# Shaping a minibinder around a loop methionine of a lipoprotein

A methionine in a surface loop, next to a glutamate, marks the site studied here on the target, a periplasmic or secreted lipoprotein. A second loop and the neighbouring helices complete the site. The binding effects described below are plausible, but they and the structures were computed, not measured.

Target sequence: MRLPRNLSGQRLIYLLKIFGYQVTRQTGSHIRLTTLEMGEHHMTIPQHNALRVGTLSVILTDVAQHFQMSKEEVIEQLFKDEP

Starting 90-residue minibinder: SKEEQEEALMAFLRNIADRRYERLDKMKKEVKEAGADPKAKKKVLELIKEAKRLIELAKKAKDLETQRKLMIELKKVYQETQKEFKKIMQ

The two are predicted to dock like this:
């Protein structure tokens, strides 16, 4: 499954809620997310209208590592309801 | 609502647990067929049994806090299981 183009930081933050991520801090154009699921884990997401594919890939790899899932499984979970 | 969000997260965690159970069943079959040291095989089979026990408990949990703690413990046992499994299969 290909990574989406033009995904906004805001949209990604919304989608990440299915993994239990919640906003815990905002500093300028960056938002800190925290999940307590499968241990505490923090990430920072830039609030860009379109995330660079490399930035998105790093974020998804980080989620996959934390949840002990393949990157493909994370993509399926995040984008299963996307047209 | 907060209750709906917690129910969704609990369902998500049960899905993770189900996927882990399926993988553990595959590992079990591969370990039994492997020509590895019997003590090493026994260690992995015991870890698989413990991981399955934790999965059953996590799926039965009635609240998110209890399920969360069990899933954290499952993560540790599953990681050790994968580590020992790789040693046998190399």
């Amino acid at each position: 499954m290909r990574l989406p183009r033009n995904l906004s930081g805001q949209r990604l933050i919304y989608l990440l809620k299915i993994f239990g991520y919640q906003v815990t801090r905002q500093t300028g154009s960056h938002i800190r997310l925290t999940t307590l699921e499968m241990g505490e884990h923090h990430m920072t997401i830039p609030q860009h209208n379109a995330l660079r594919v490399g930035t998105l890939s790093v974020i998804l790899t980080d989620v996959a590592q934390h949840f002990q899932m393949s990157k493909e499984e994370v993509i399926e979970q995040l984008f299963k309801d996307e047209p | 609502s907060k209750e709906e969000q917690e129910e969704a997260l609990m369902a998500f965690l049960r899905n993770i647990a189900d996927r882990r159970y399926e993988r553990l069943d595959k590992m079990k079959k591969e370990v039994k067929e492997a020509g590895a040291d019997p003590k090493a095989k026994k260690k992995v089979l015991e870890l698989i049994k413990e991981a399955k026990r934790l999965i059953e408990l996590a799926k039965k949990a009635k609240d998110l806090e209890t399920q969360r703690k069990l899933m954290i413990e499952l993560k540790k046992v599953y990681q050790e299981t994968q580590k020992e499994f790789k040693k046998i299969m190399q």

In the starting model, binder helix 1 laid L9, F12, L13 and I16 across a surface that included target F19, E37, M38 and F67, while binder R19 paired with target E73. From helix 3, R68, I72 and K75 met the target's L36–G39 loop. Each design was made by swapping residues in the incumbent, the best binder up to that point.

## The E37–M38 loop and its flanks

The first design combined L9V, N15I, L64F and R68K, which made for a far worse predicted binder. The model could not place it reliably on the target. Binder L9 had rested against target G20 and E37, and binder R68 had formed a salt bridge with that glutamate, whereas positions 15 and 64 were peripheral. Shortening the side chains around target E37 may have been costly, though no swap was isolated.

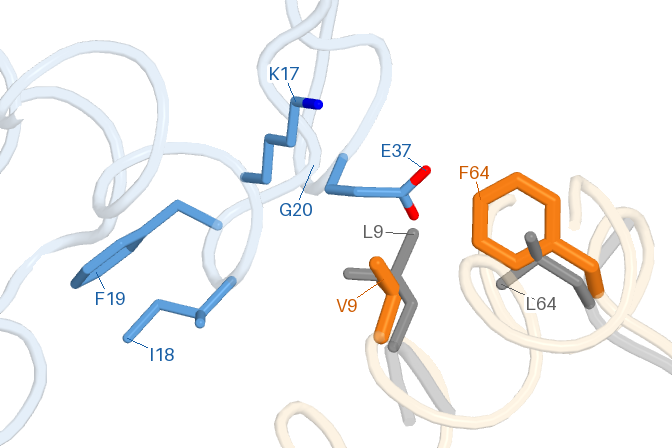
L9V and L64F overlaid on the earlier pose near target K17–G20 and E37, with old side chains gray, new ones orange and target residues blue. Throughout, dashed lines are the polar contacts of just the one model drawn; some don't hold up in repeat predictions, and the text doesn't count them.

F12Y, L13Q, R19P and K75Q came next: a probable severe impairment, again without a dependable binding mode. Proline removed the charge facing target E73 and may have distorted helix 1. Glutamine, meanwhile, replaced a lysine that had hydrogen-bonded to target H66 and to the backbone of target M38 and H66.

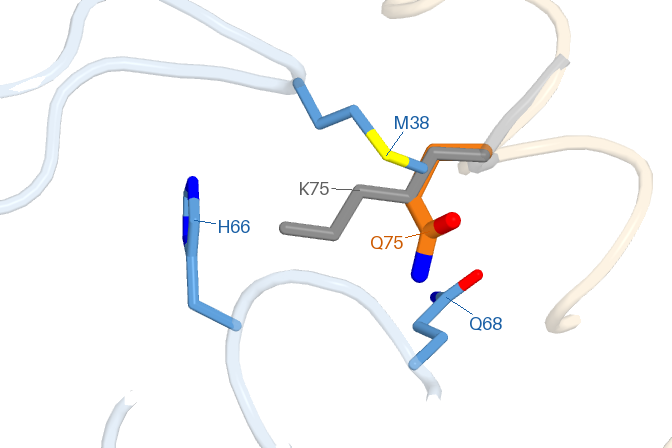
K75Q overlaid on the earlier pose beside target M38, H66 and Q68.

Much weaker binding was computed for R20H with K75L, and no convincing complex emerged. Binder R20 had hydrogen-bonded to the backbone of target F67, a longer reach than histidine may manage. Leucine at position 75 could offer none of lysine's side-chain hydrogen bonds.

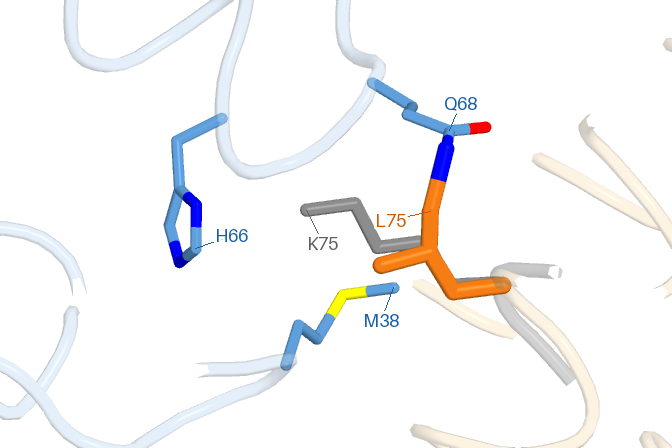
K75L with target M38, H66 and Q68.

L9M with R20Y yielded a binder predicted to grip far more firmly, and it became the incumbent. Binder Y20 kept the hydrogen bond to the target's F67 backbone and added contact with target M38, whose flexible sulfur-bearing side chain suits an aromatic neighbour. Binder M9 stayed against target E37 but left G20, and binder R23 gained a bond to the target's Q68 backbone. The tyrosine offered the more visible explanation, although the swaps arrived together.

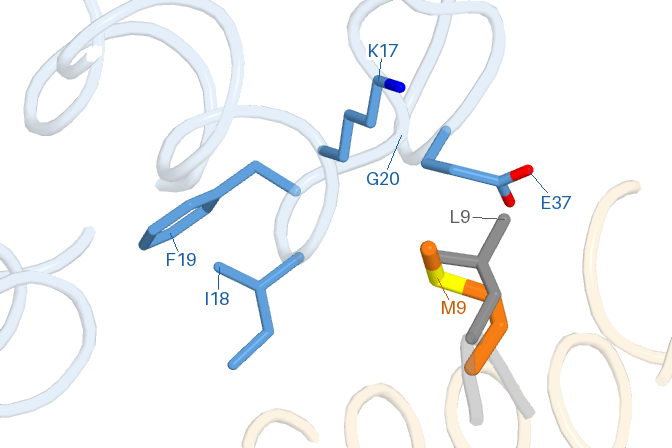
L9M with target K17–G20 and E37.

## Helix 1 and the adjoining face of helix 3

M9R with I16V made for a much poorer binder in the model. Binder R9 gained a salt bridge to target E37 and hydrogen bonds to the backbone of target K17 and I18. However, the smaller V16 met target M38 instead of F67 and M69, and binder R19 lost its pairing with target E73. Gains at one end of the helix apparently failed to offset a poorer fit farther along.

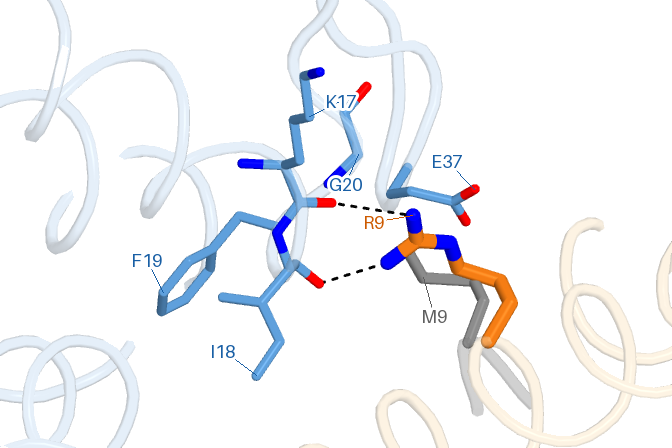
M9R with target K17–G20 and E37.

For R19N with Y20E, the forecast was a large impairment, with no trustworthy placement. Asparagine could not maintain the salt bridge to target E73. Glutamate replaced the ring lying against target M38 and Q68 with a negative charge, presumably a poor match for methionine and backbone carbonyls.

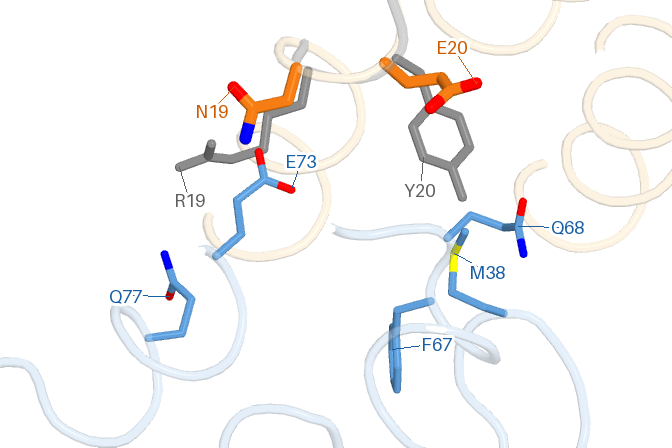
Y20E and R19N overlaid on the earlier pose near target M38, F67, Q68 and E73.

Computed binding was far weaker for Y20D with K75S, and the complex was again unresolved. Both original side chains had leaned on target M38 and bonded to the target's backbone. Aspartate and serine were probably too short to do the same.

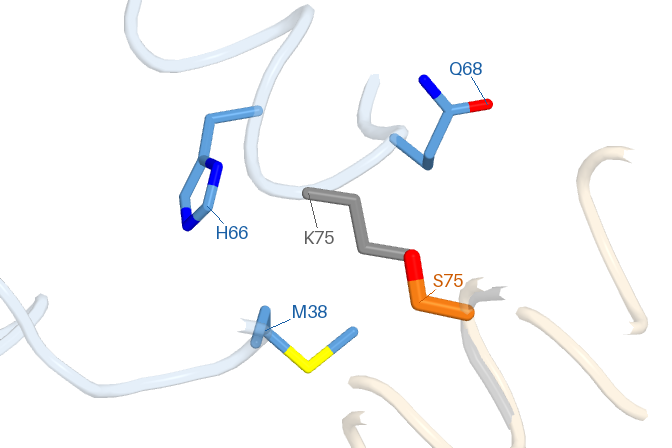
K75S overlaid on the earlier pose beside target M38, H66 and Q68.

R19Y, R23K, R68D and Y78T gave a binder expected to hold less firmly than the incumbent. Positions 19 and 23 lost their salt bridges to target E73, and binder D68 set a like charge beside target E37. New contacts may have softened the loss: binder Y19 lay against target M69 and bonded to the S70 backbone, while binder T78 hydrogen-bonded to target Q68.

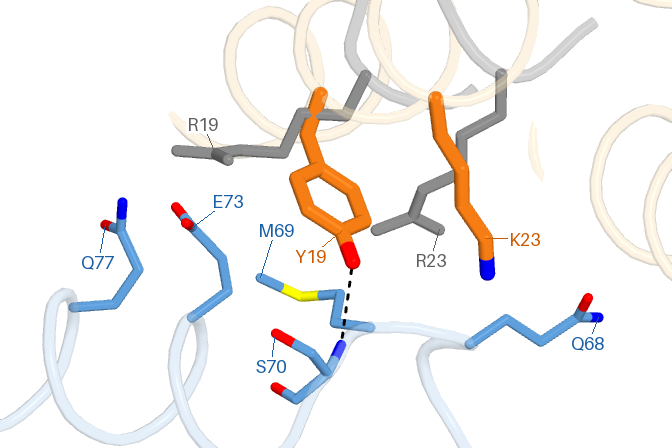
R19Y and R23K with target Q68, M69, S70 and E73.

## From the I18–F19 patch to the Q68 loop

M9R with F12M made for a far worse modelled binder. Binder R9 reached target E37 and the K17 backbone. Where binder F12 had spanned target I18, F19 and Q77, however, methionine retained only F19, suggesting that it covered this patch less well than the ring.

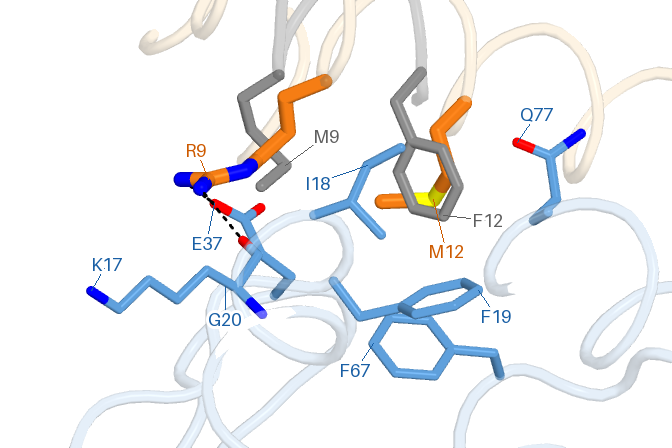
M9R and F12M with target K17, I18, F19, E37 and Q77.

F12T with Q79L was a probable wash, and neither swap was kept. Binder T12 stayed against target F19 and hydrogen-bonded to the I18 backbone, while L79 met target Q68 as the glutamine had. Binder L13 and I16 also picked up contact with target M38. An aromatic residue at position 12 thus seemed dispensable when other contacts compensated.

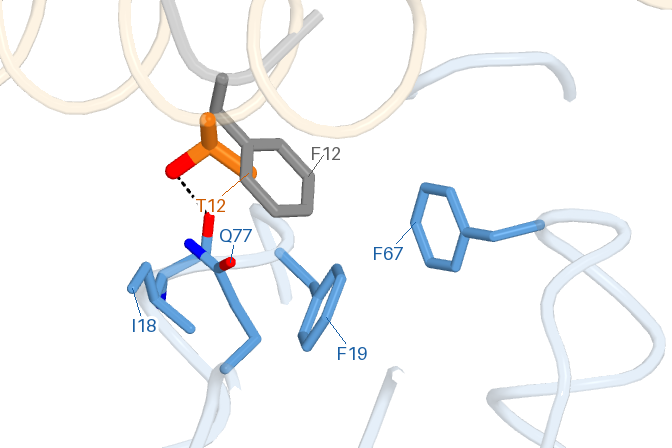
F12T with target I18, F19, F67 and Q77.

The calculation gave much weaker binding for M9T, L13R, R23Q and Y78L, with no credible docked arrangement. Binder R23 had linked target E73 and the Q68 backbone, and glutamine lacked its charge. The design also shortened the side chains at positions 9 and 78, which had rested on target E37 and Q68 respectively, so the cause remained open.

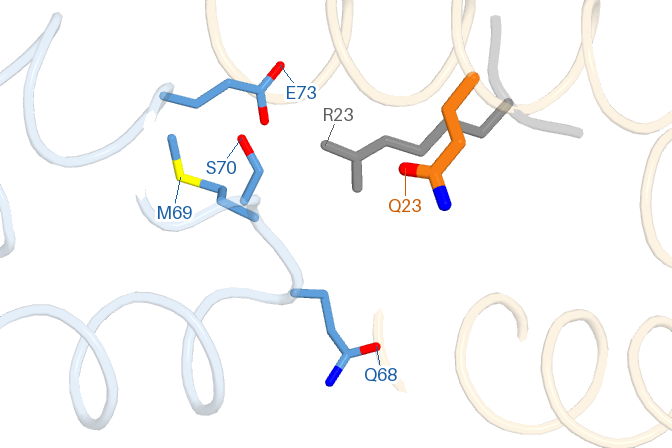
R23Q with target Q68, M69, S70 and E73.

M9R, L13N, R23K and D25N produced a firmer predicted grip, and all four were carried forward. Binder R9 hydrogen-bonded to the backbone of target K17 and I18, at a helix end where free carbonyls typically welcome a positive donor. Binder N13 bonded to target E37, which leucine had only grazed. Binder K23 kept the salt bridge to target E73, and position 25 made no lasting contact. Since R9 had also appeared in losing designs, its value seemed to depend on the accompanying swaps.

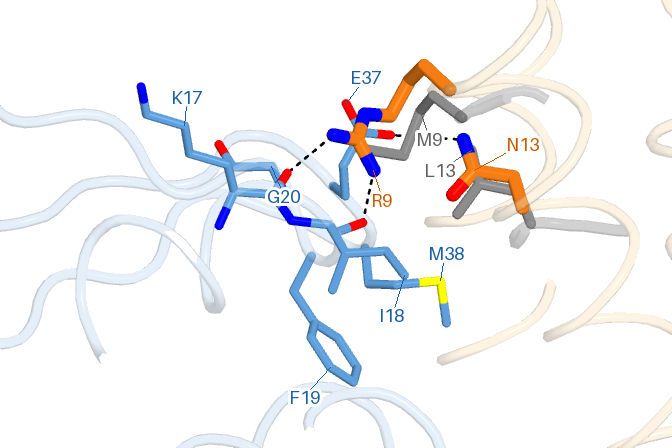
M9R and L13N with target K17, I18, E37 and M38.

## The acidic helix at E73 and E76

Q5R, R19G, L57R and I72K made for a far poorer binder by prediction. In the incumbent, R19 paired with target E73 and E76, and glycine gave up these contacts while probably loosening the helix. Binder K72 kept target G39 but lost the contact that isoleucine had made with M38. Positions 5 and 57 had no stable contact with the target before or after.

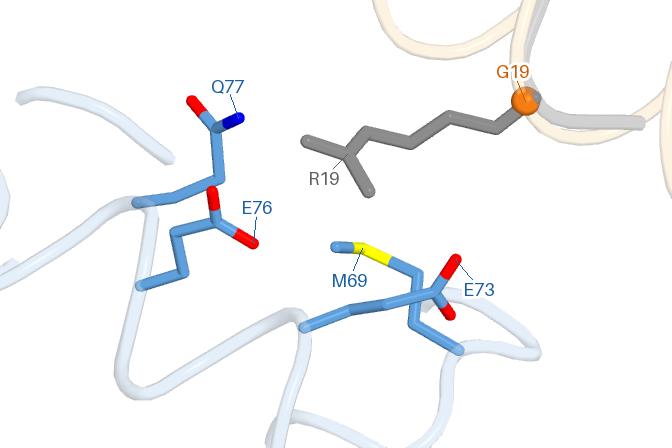
R19G with target M69, E73, E76 and Q77.

R19N with I72N brought a probable large impairment. Binder N19 merely brushed target M69 and E73, and N72 exchanged nonpolar contact with target M38 and G39 for a bond to the G39 backbone. New hydrogen bonds from binder N15 and K23 apparently could not replace the lost charge pairing and packing.

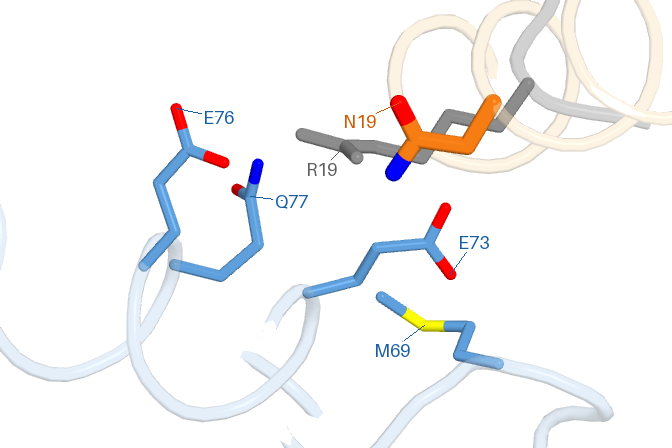
R19N with target M69, E73, E76 and Q77.

Far weaker binding was computed for R19K with R68K, although both swaps preserved charge. Binder K19 scarcely reached target E73 and E76. Binder K68 kept its salt bridge to target E37 but no longer lay against it, and binder N13 lost its bond to the same glutamate. Arginine's length and broad guanidinium group therefore seemed to matter at one or both positions.

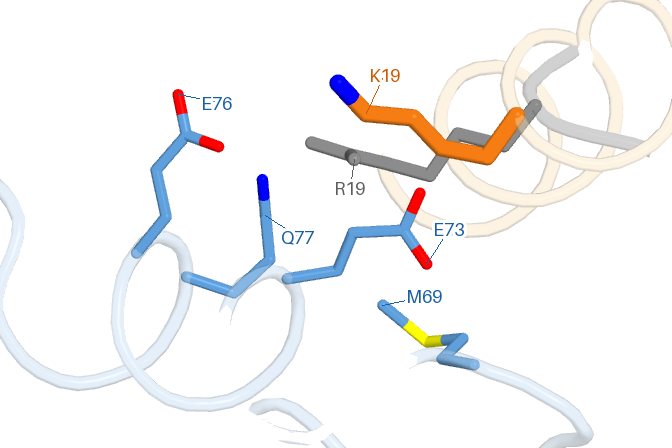
R19K with target M69, E73, E76 and Q77.

## The loops bearing M38 and Q68

F12M with Y20Q yielded a binder modelled to grip less firmly. Binder M12 touched target F19 and E37 but again lost I18 and Q77. Binder Q20 hydrogen-bonded to target Q68 while surrendering tyrosine's contacts with target M38 and the F67 backbone. Either change could have contributed.

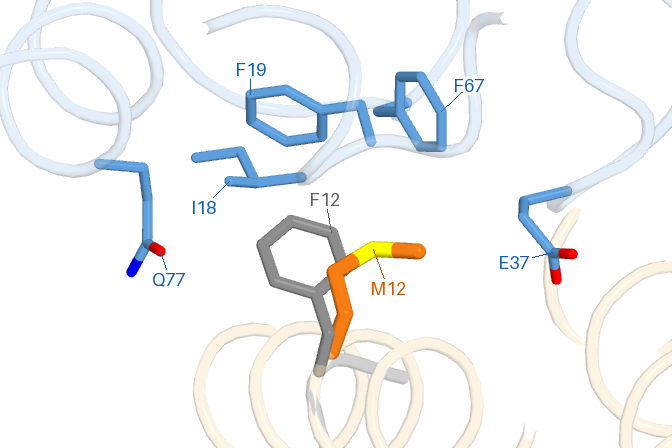
F12M with target I18, F19, E37 and Q77.

Y20L with Q82K made for a better predicted binder, which became the incumbent. Binder K82 hydrogen-bonded to target Q68, which the glutamine had hardly reached. Binder K23 gained a bond to that residue's backbone, and binder R68 settled against target L36. Binder L20 itself only skimmed target M38 and Q68, so its own contacts did not explain the gain.

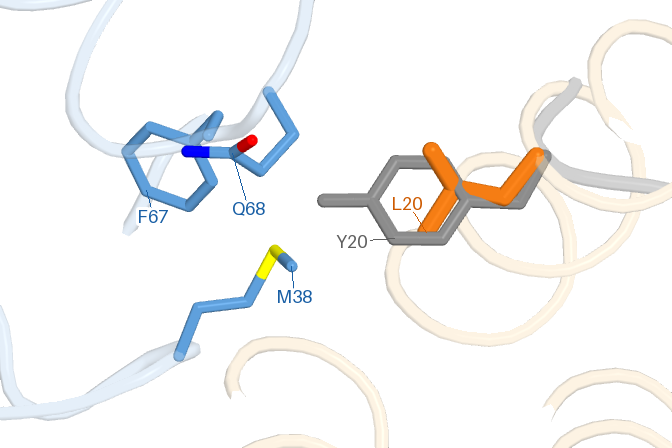
Y20L with target M38, F67 and Q68.

For R68V with Q79N, the prediction was a severe impairment, and the binder found no reliable position. Valine had neither the charge nor the reach with which arginine had engaged target E37 and L36, while asparagine shortened a side chain resting on target Q68. The lost salt bridge was a plausible cause, though not separately tested.

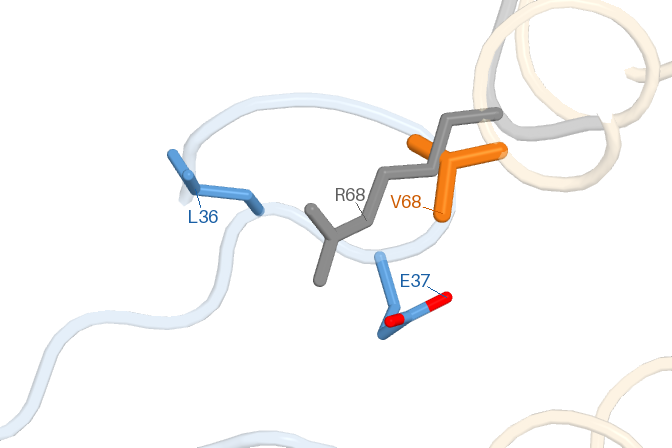
R68V with target L36 and E37.

## The assembled interface

The best design overall was the one that introduced Y20L and Q82K. It differed from the start by L9R, L13N, R20L, R23K, D25N and Q82K, and was predicted to bind far better, with a confidently modelled interface.

Final sequence: SKEEQEEARMAFNRNIADRLYEKLNKMKKEVKEAGADPKAKKKVLELIKEAKRLIELAKKAKDLETQRKLMIELKKVYQETKKEFKKIMQ

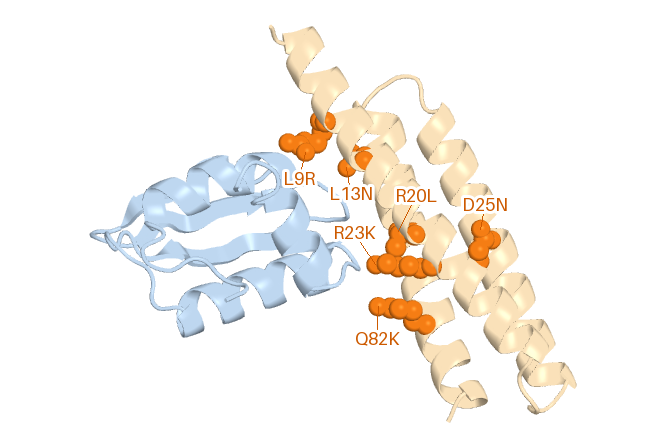
The final complex, with the target pale blue, the binder pale orange and side chains that differ from the start as orange spheres.

The predictions favoured a nonpolar centre bordered by positive charges and hydrogen-bond donors, although swaps always came in groups and single-position preferences remain inferences. In the centre, binder I16, M71 and I72 surrounded target M38, and binder F12 covered target I18 and F19. At the border, the models favoured arginine at binder position 19 for target E73 and E76, arginine at 68 for target E37, and lysine at 75 for target H66 and the M38 backbone. Binder R9, N13, K23 and K82 extended this polar rim, while position 20 did best with tyrosine or leucine.

The predictions argued against acidic residues at binder positions 20 and 68, polar residues at 72, valine at 16 and methionine at 12. Above all, they favoured keeping binder R19, R68 and K75: every design that replaced one was predicted to bind less well, even when lysine stood in for arginine.